Fitting a nanobody to ribosomal protein uS4

How can a binder grip a surface where greasy and charged side chains lie side by side? This site on small ribosomal subunit protein uS4 is built from strands, loops and a short helical turn, and it mixes valines and glycines with acids and a lysine. Covering nonpolar atoms is generally favorable, but covering a charge without giving it a partner is costly.

The target sequence is: MHLREKQKVKKTYGLQEKQFRNYFEKAERMKGVTGENLLQLLERRLDNVVYRMGIAASRTEARQVVGHKHVSVNGKPVNIPSYLVKPGDVVAVRDGAKEHLRIKGALDAASRRGFPSWVEVDAGKQSGVFQSVPDRSDLPSDINENLIVELYSK

The starting nanobody is: QVQLVETGGGLVQAGGSLRLSCAASGNTSGISMMGWYRQAPGKQRELVAAIATYGGAVYADSVQGRFTISRDNAKNAVYLQMNSLTPEDTAVYFCNATVFRGGRPRISENYWGQGTQVTVSS

In silico complex, binder last:
């Protein structure tokens, strides 16, 4: 049960064990509840934010979009999927990528489905603002992050 | 119901500078982004620069390093400092504000000013 919960979250965000453990250790040092801090750090990853903003249809595609320098953060190209986005950051599709059919299709589908409450996305402009780090209540209730915290505790 | 008023356009020689101003009035709560778009004759309206209320800015590649957008939240105003202007910057410059409203899904609403002419002579 504990290991299965960790593997589920790792697969969701596309992380290897070393990266995931590093996020856990960082979350442990932060003020607040470790499990919630962990999930919030994962949600702040640029590849995940690109996915949440609908710029890509999956986190795997979002990682490729980021790696190919198709997005900027606050006007600067960023190709690091693990870049931690902070509240107020503007994430946008760069001019050279605005005509890419996969990006246009992803945004069109996302605008019909609706965007998460912690991002503000204008699909026509292919840009958005990461307004806030999502609260635990904004994230899937079927994740039991306490099992992951227990697993890493001695 | 946001009204936008642009000022600061005009005629300038190549290499010169201009500063555009835009003030928002009306129901300004919920403005997420403000910025500038431009449209030259026979061309589509394009982004120049935009800035989030509490965050960073984005720029078109063609103006990166030459133009600077800034924001005064107390006045609900944005400013565009345009340096090293070229004749290719000649266009009508429109102020834009993006407001997000509603719960789920949040819906973007865009408001536009009437535009101010910028003309760069060679």
């Amino acid at each position: 049960m504990h290991l299965r919960e960790k593997q589920k979250v790792k697969k969701t965000y596309g992380l290897q064990e070393k990266q995931f453990r590093n996020y856990f250790e960082k979350a442990e040092r932060m003020k607040g509840v470790t499990g919630e801090n962990l999930l919030q750090l994962l949600e702040r990853r640029l590849d995940n934010v690109v996915y949440r903003m609908g710029i890509a249809a999956s986190r795997t595609e979002a990682r490729q979009v980021v790696g190919h320098k198709h997005v900027s953060v606050n006007g600067k190209p960023v190709n690091i999927p693990s870049y931690l986005v902070k509240p107020g950051d503007v994430v946008a599709v760069r001019d050279g990528a605005k005509e890419h059919l996969r990006i246009k299709g992803a945004l069109d589908a996302a605008s019909r489905r609706g965007f998460p409450s912690w991002v503000e996305v204008d699909a026509g402009k292919q840009s958005g603002v990461f307004q806030s780090v999502p609260d635990r209540s904004d994230l899937p209730s079927d994740i039991n992050e306490n099992l992951i915290v227990e697993l890493y505790s001695k | 119901q946001v009204q936008l008023v642009e000022t600061g356009g005009g005629l300038v020689q190549a290499g010169g500078s201009l500063r555009l101003s835009c003030a928002a009035s009306g129901n300004t709560s919920g403005i997420s982004m403000m910025g500038w778009y431009r449209q030259a004759p026979g061309k589509q309206r394009e982004l120049v620069a935009a800035i989030a209320t509490y965050g960073g800015a984005v720029y078109a590649d063609s103006v990166q390093g030459r133009f600077t957008i800034s924001r005064d939240n107390a006045k609900n105003a944005v400013y565009l400092q345009m340096n090293s202007l070229t004749p290719e910057d000649t266009a009508v410059y429109f102020c834009n504000a993006t407001v997000f409203r509603g719960g789920r899904p949040r819906i973007s609403e865009n408001y536009w000013g009437q535009g101010t002419q910028v003309t760069v002579s060679s």

All structures and effects on binding here are computed predictions, not measurements. Residues are numbered sequentially along each chain, without an antibody numbering scheme.

At the start, the binder's M33, A52 and V58 cover the target's V90 and V129. The binder's S32, F100 and R106 gather around the target's E120, while Y37, N96, T98 and N110 meet its K125. Binder A57 and D61 make backbone hydrogen bonds to target G75 and D95, respectively. Each trial alters the running best, which is initially this design.

What happens when the binder's CDR2 takes Y54V and G55K together? The pair is expected to hurt. Both original residues only graze the target's G88. V54 sits more closely against it, while K55 remains at the fringe, adding a charge with no evident partner. The contacts do not show which mutation is responsible.

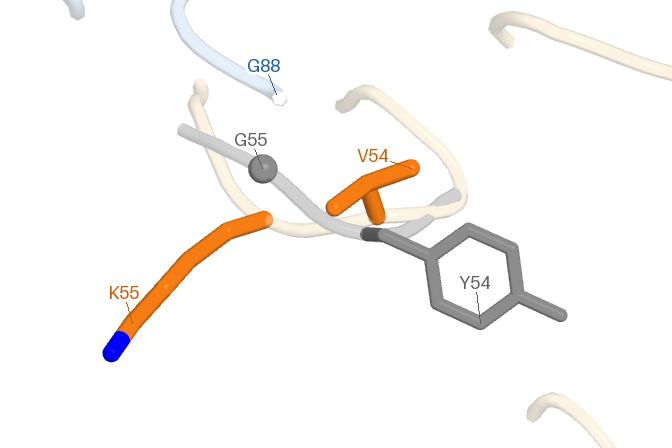
Y54V and G55K beside target G88, with old side chains in gray, new ones in orange and target residues in blue. These views use one predicted model apiece and draw its polar contacts as dashes; the description keeps to bonds found in a majority of the models.

How does the binder fare with A57D in CDR2 and R104Y in CDR3? These mutations are expected to hurt. Y104 lies against the target's F115, P116 and S117, where arginine only brushed S117. D57 keeps the backbone hydrogen bond to target G75, which binder V58 now also touches. However, binder D61 loses its hold on target D95, a loss that may outweigh the added contact.

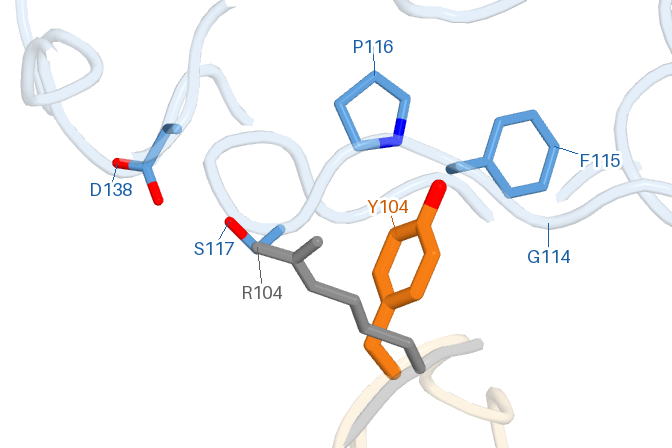
R104Y with target G114, F115, P116, S117 and D138.

What about A52T alone, in CDR2? It is expected to hurt badly. Alanine rests on the target's V129, whereas threonine makes only glancing contact with G88, V90 and V129. Binder Y54 gains contact with G88, but M33 comes away from V90. A branched, partly polar side chain probably fits poorly here and disturbs its neighbors.

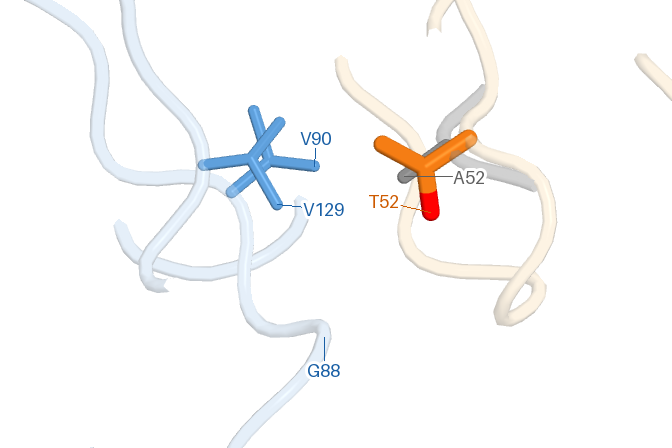
A52T with target G88, V90 and V129.

What does V58I do, further along CDR2? This mutation is expected to help. Valine touches the target's V90, and isoleucine, one carbon larger, also reaches N74 and A92. It plausibly fills spare room while keeping the same nonpolar character. V58I joins the running best.

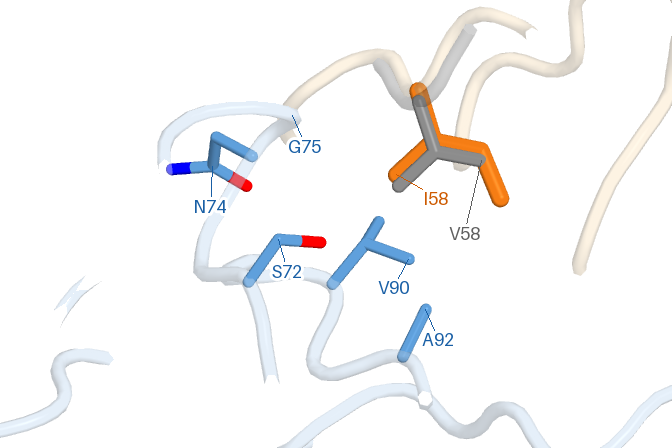
V58I with target S72, N74, G75, V90 and A92.

And A57T, next door on the binder? This trial is expected to hurt a great deal. The backbone hydrogen bond to target G75 survives, but the one between binder G56 and target G88 disappears. Threonine may nudge the backbone out of alignment. Like the earlier aspartate, it is larger and more polar than alanine, though that mutation was not tried alone.

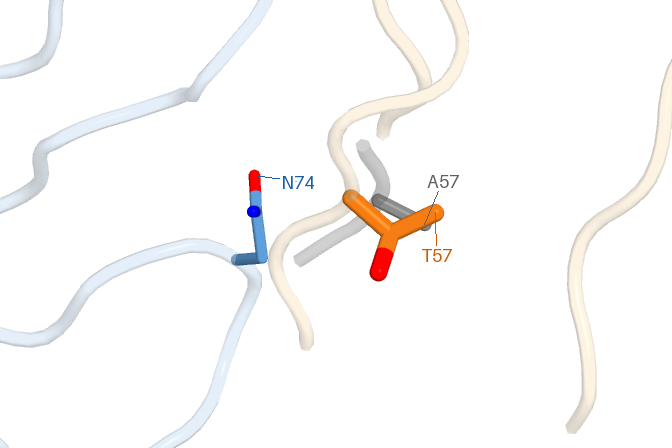
A57T beside target N74.

How does N96G, at the base of CDR3, affect the complex? It is expected to hurt severely. Asparagine forms a hydrogen bond with the target's K125, and with glycine the binder can no longer be placed reliably on the target. Removing the side chain takes a partner from the lysine and may also loosen the base of the loop.

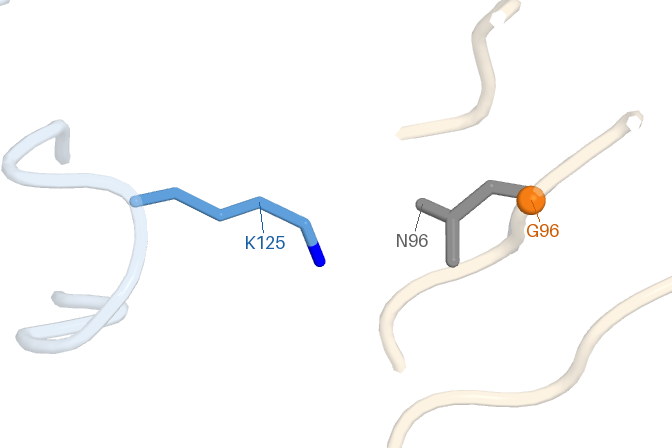
N96G beside target K125.

What follows from F100D in CDR3? This mutation is expected to hurt heavily. The phenylalanine ring lies against the target's E120 and V121, and the aspartate variant has no dependable binding arrangement. A likely reason is that it gives up a broad nonpolar surface while bringing negative charge near the target's E120 and D122.

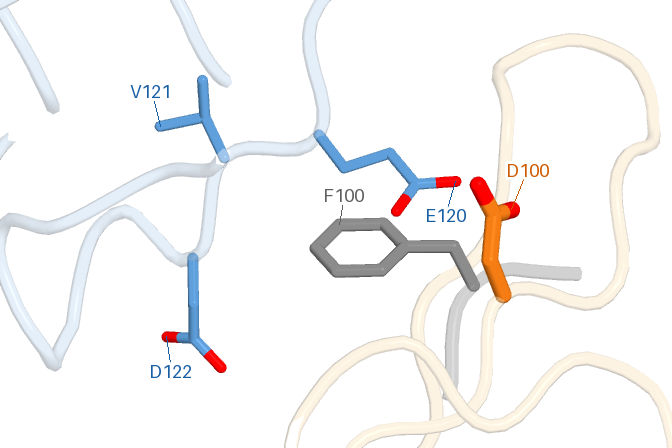
F100D, with the variant laid onto the earlier design's pose, beside target E120, V121 and D122.

What of T98E, also in CDR3? It is expected to make little difference, and the running best keeps threonine. T98 hydrogen-bonds to the target's K125. Glutamate instead lies against both K125 and D122, close to the latter's negative charge. Extra contact and repulsion may roughly cancel.

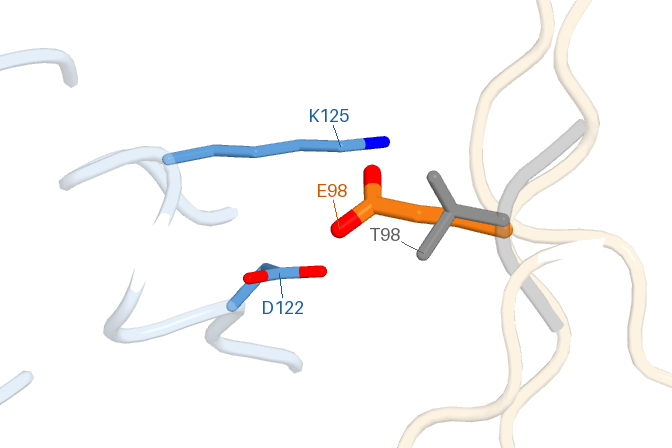
T98E with target D122 and K125.

Where do F100I and R106I, both in CDR3, leave the design? Together they are expected to hurt greatly. I100 still touches the target's E120 but no longer V121, and I106 exchanges arginine's salt bridge with E120 for contact with F115. The binder shifts, and its N110 loses a hydrogen bond to target D122. Nonpolar contact seems a poor substitute for what is lost, although the two effects cannot be separated.

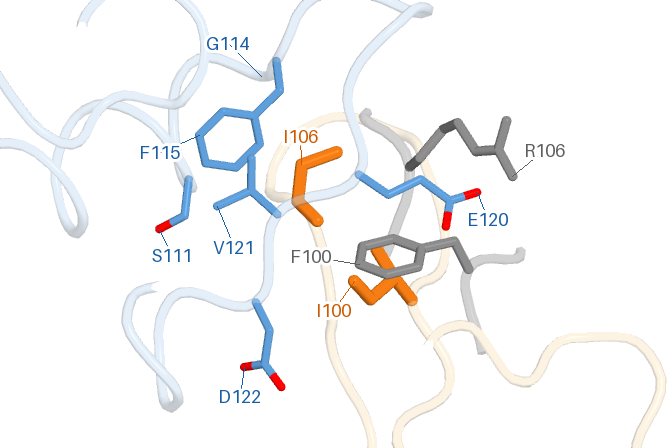
F100I and R106I with target S111, G114, F115, E120, V121 and D122.

What comes of pairing M33F in CDR1 with N110T in CDR3? The combination is expected to help. Methionine touches the target's V90 and V129, and phenylalanine keeps both while extending to D122, K125, S127 and G128. A flat ring suits a strand where glycine leaves the backbone exposed. T110 gives up asparagine's hydrogen bonds to D122 and K125 and has no lasting contact.

The surroundings adjust too. Binder L47 and A50 now meet K125, and T98 gains a hydrogen bond to D122. Meanwhile binder A52 leaves V129, I58 leaves V90, and G56 loses its backbone bond to G88. The ring is a tempting explanation, but neither mutation is tried alone. Both enter the running best.

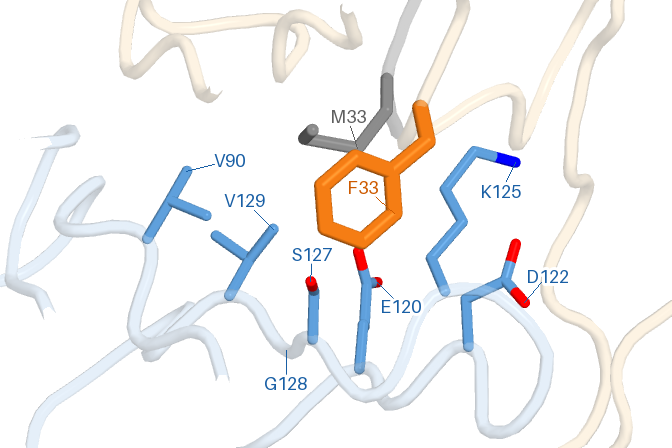
M33F with target V90, E120, D122, K125, S127, G128 and V129.

How does G56Q play out in CDR2? It is expected to leave binding about the same and is not kept. Glycine skims the target's N74, G88 and V90, while glutamine presses against them and hydrogen-bonds to the G88 backbone. Binder A57, however, loses its backbone bond to G75, so the change looks like an even trade.

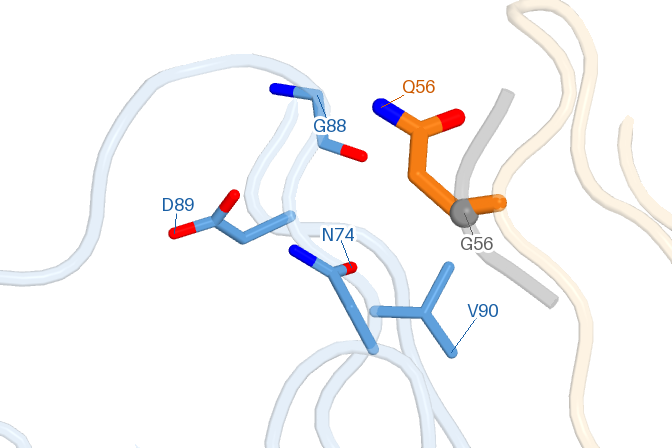
G56Q with target N74, G88, D89 and V90.

What if S32K in CDR1 accompanies N96S in CDR3? This pairing is expected to hurt substantially. K32 replaces serine's hydrogen bond to the target's E120 with a salt bridge, and binder F100 gains contact with D122. But S96 scarcely reaches target K125, to which asparagine was bonded. Given the N96G result, the shortened side chain at 96 is a reasonable suspect, though K32 may contribute.

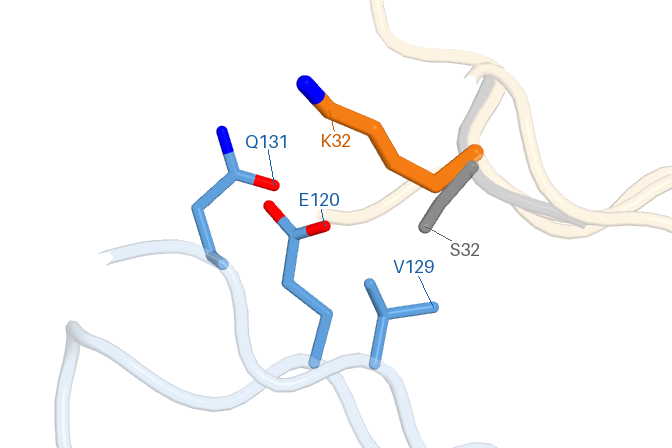
S32K with target E120, V129 and Q131.

How do G56Y in CDR2 and R106G in CDR3 work together? They are expected to hurt sharply. The modelled complex becomes too uncertain for new contacts to be read. Glycine cannot make arginine's salt bridge to the target's E120, and tyrosine adds a bulky ring near N74, G88 and V90. Position 56 tolerated glutamine, but that does not establish room for a ring, so either mutation could be responsible.

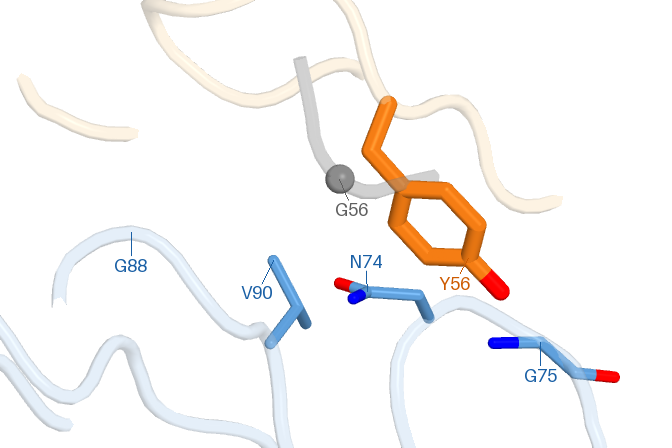
G56Y with target N74, G75, G88 and V90.

What is the effect of F100N with P105V in CDR3? The two are expected to hurt. N100 stays against the target's E120 and swaps the ring's contact with V121 for a hydrogen bond to its backbone. V105 touches target G114, as proline did. Binder S32 now touches E120 without a hydrogen bond, and A57 loses its bond to G75, while A52 and G56 recover their links to V129 and G88. Losing the ring may matter, but so may losing proline's rigidity.

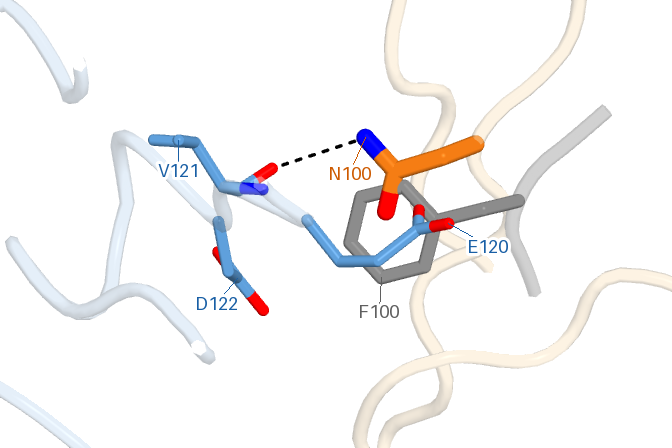
F100N with target E120, V121 and D122.

How does the binder's CDR2 respond to I58P? The mutation is expected to hurt. Proline touches the target's A92 just as isoleucine does, but neighboring A57 loses its backbone hydrogen bond to G75. Proline restricts the shape of the chain, which probably spoils that pairing.

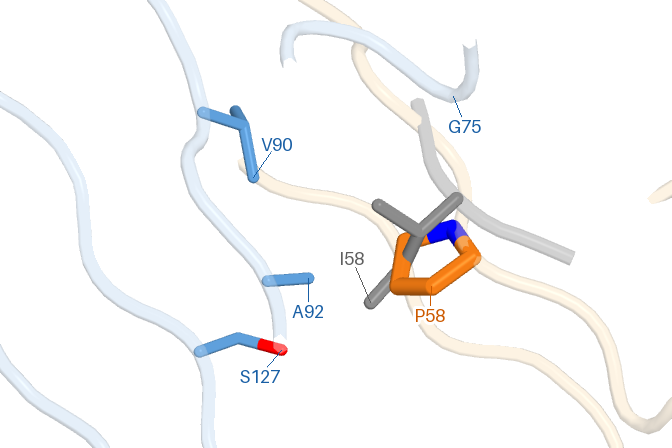
I58P with target G75, V90, A92 and S127.

What about F33E in CDR1 together with F100M in CDR3? This trial is expected to hurt very much. Both rings are gone, and no credible placement of the binder emerges. Glutamate would put a charge against the target's V90 and V129 and near its acidic D122, while methionine offers no flat face to E120 and V121. Their separate costs are unknown.

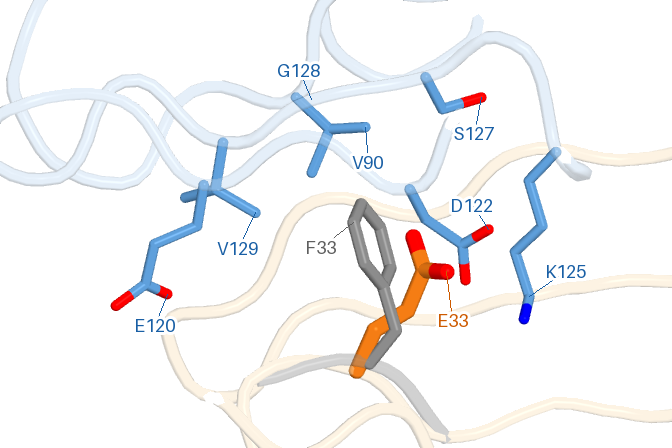
F33E, with the variant laid onto the earlier design's pose, among target V90, E120, D122, K125, S127, G128 and V129.

What does F33T do by itself in CDR1? It is expected to hurt by a wide margin. In place of the ring's broad contact with the target, threonine only brushes K125 and V129. It appears too small to fill the space, which supports the importance of the ring in this design.

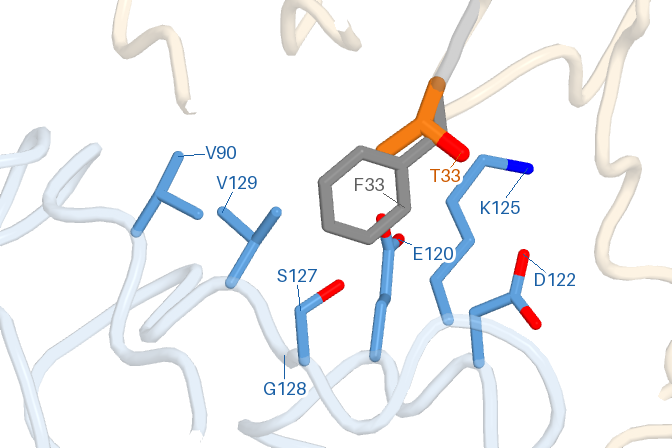
F33T with target V90, E120, D122, K125, S127, G128 and V129.

And what does G102R bring to CDR3? It is expected to help. Neither glycine nor arginine makes sustained contact with the target, although binder R106 now lies against E120 as well as forming its salt bridge. Arginine might influence the loop's shape or favor the nearby acidic surface, but the contacts do not settle the reason. G102R is carried forward.

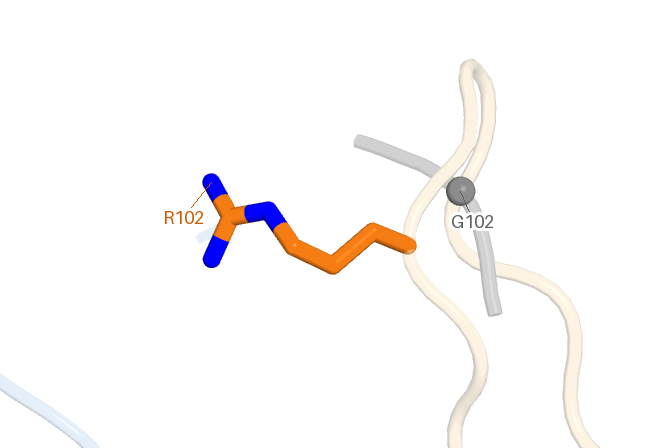
G102R, with no target residue close enough to be drawn.

The overall best design combines M33F, V58I, G102R and N110T. It is predicted to bind much better than the starting nanobody, and its interface is modelled with confidence.

Its sequence is: QVQLVETGGGLVQAGGSLRLSCAASGNTSGISFMGWYRQAPGKQRELVAAIATYGGAIYADSVQGRFTISRDNAKNAVYLQMNSLTPEDTAVYFCNATVFRRGRPRISETYWGQGTQVTVSS

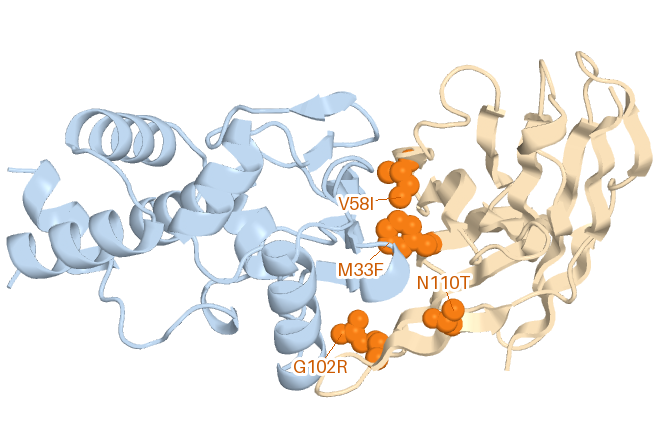
The whole final complex, with the target in pale blue, the binder in pale orange and side chains that differ from the start as orange spheres.

So what does this target want from a binder? The predictions favor a broad aromatic side chain at binder position 33, spanning the target's V90, V129 and the stretch around K125, and another at 100, against E120 and V121. They favor polar partners beside those rings: asparagine at 96 for the target's K125, and, as in the best design, threonine at 98 for D122 and K125, with serine at 32 and arginine at 106 for E120. Position 98 also tolerates glutamate, and arginine at 102 is favored without directly touching the target.

In CDR2, the predictions favor small alanines at 52 and 57 and a nonpolar isoleucine at 58, with the backbone free to pair with the target's G75. They argue against threonine at 52 or 57, proline at 58, a shorter side chain at 96, and small or acidic replacements for either ring. Every variant lacking R106 also fares poorly, though always alongside another mutation. A new contact is worth pursuing here only after asking which existing ones it might displace.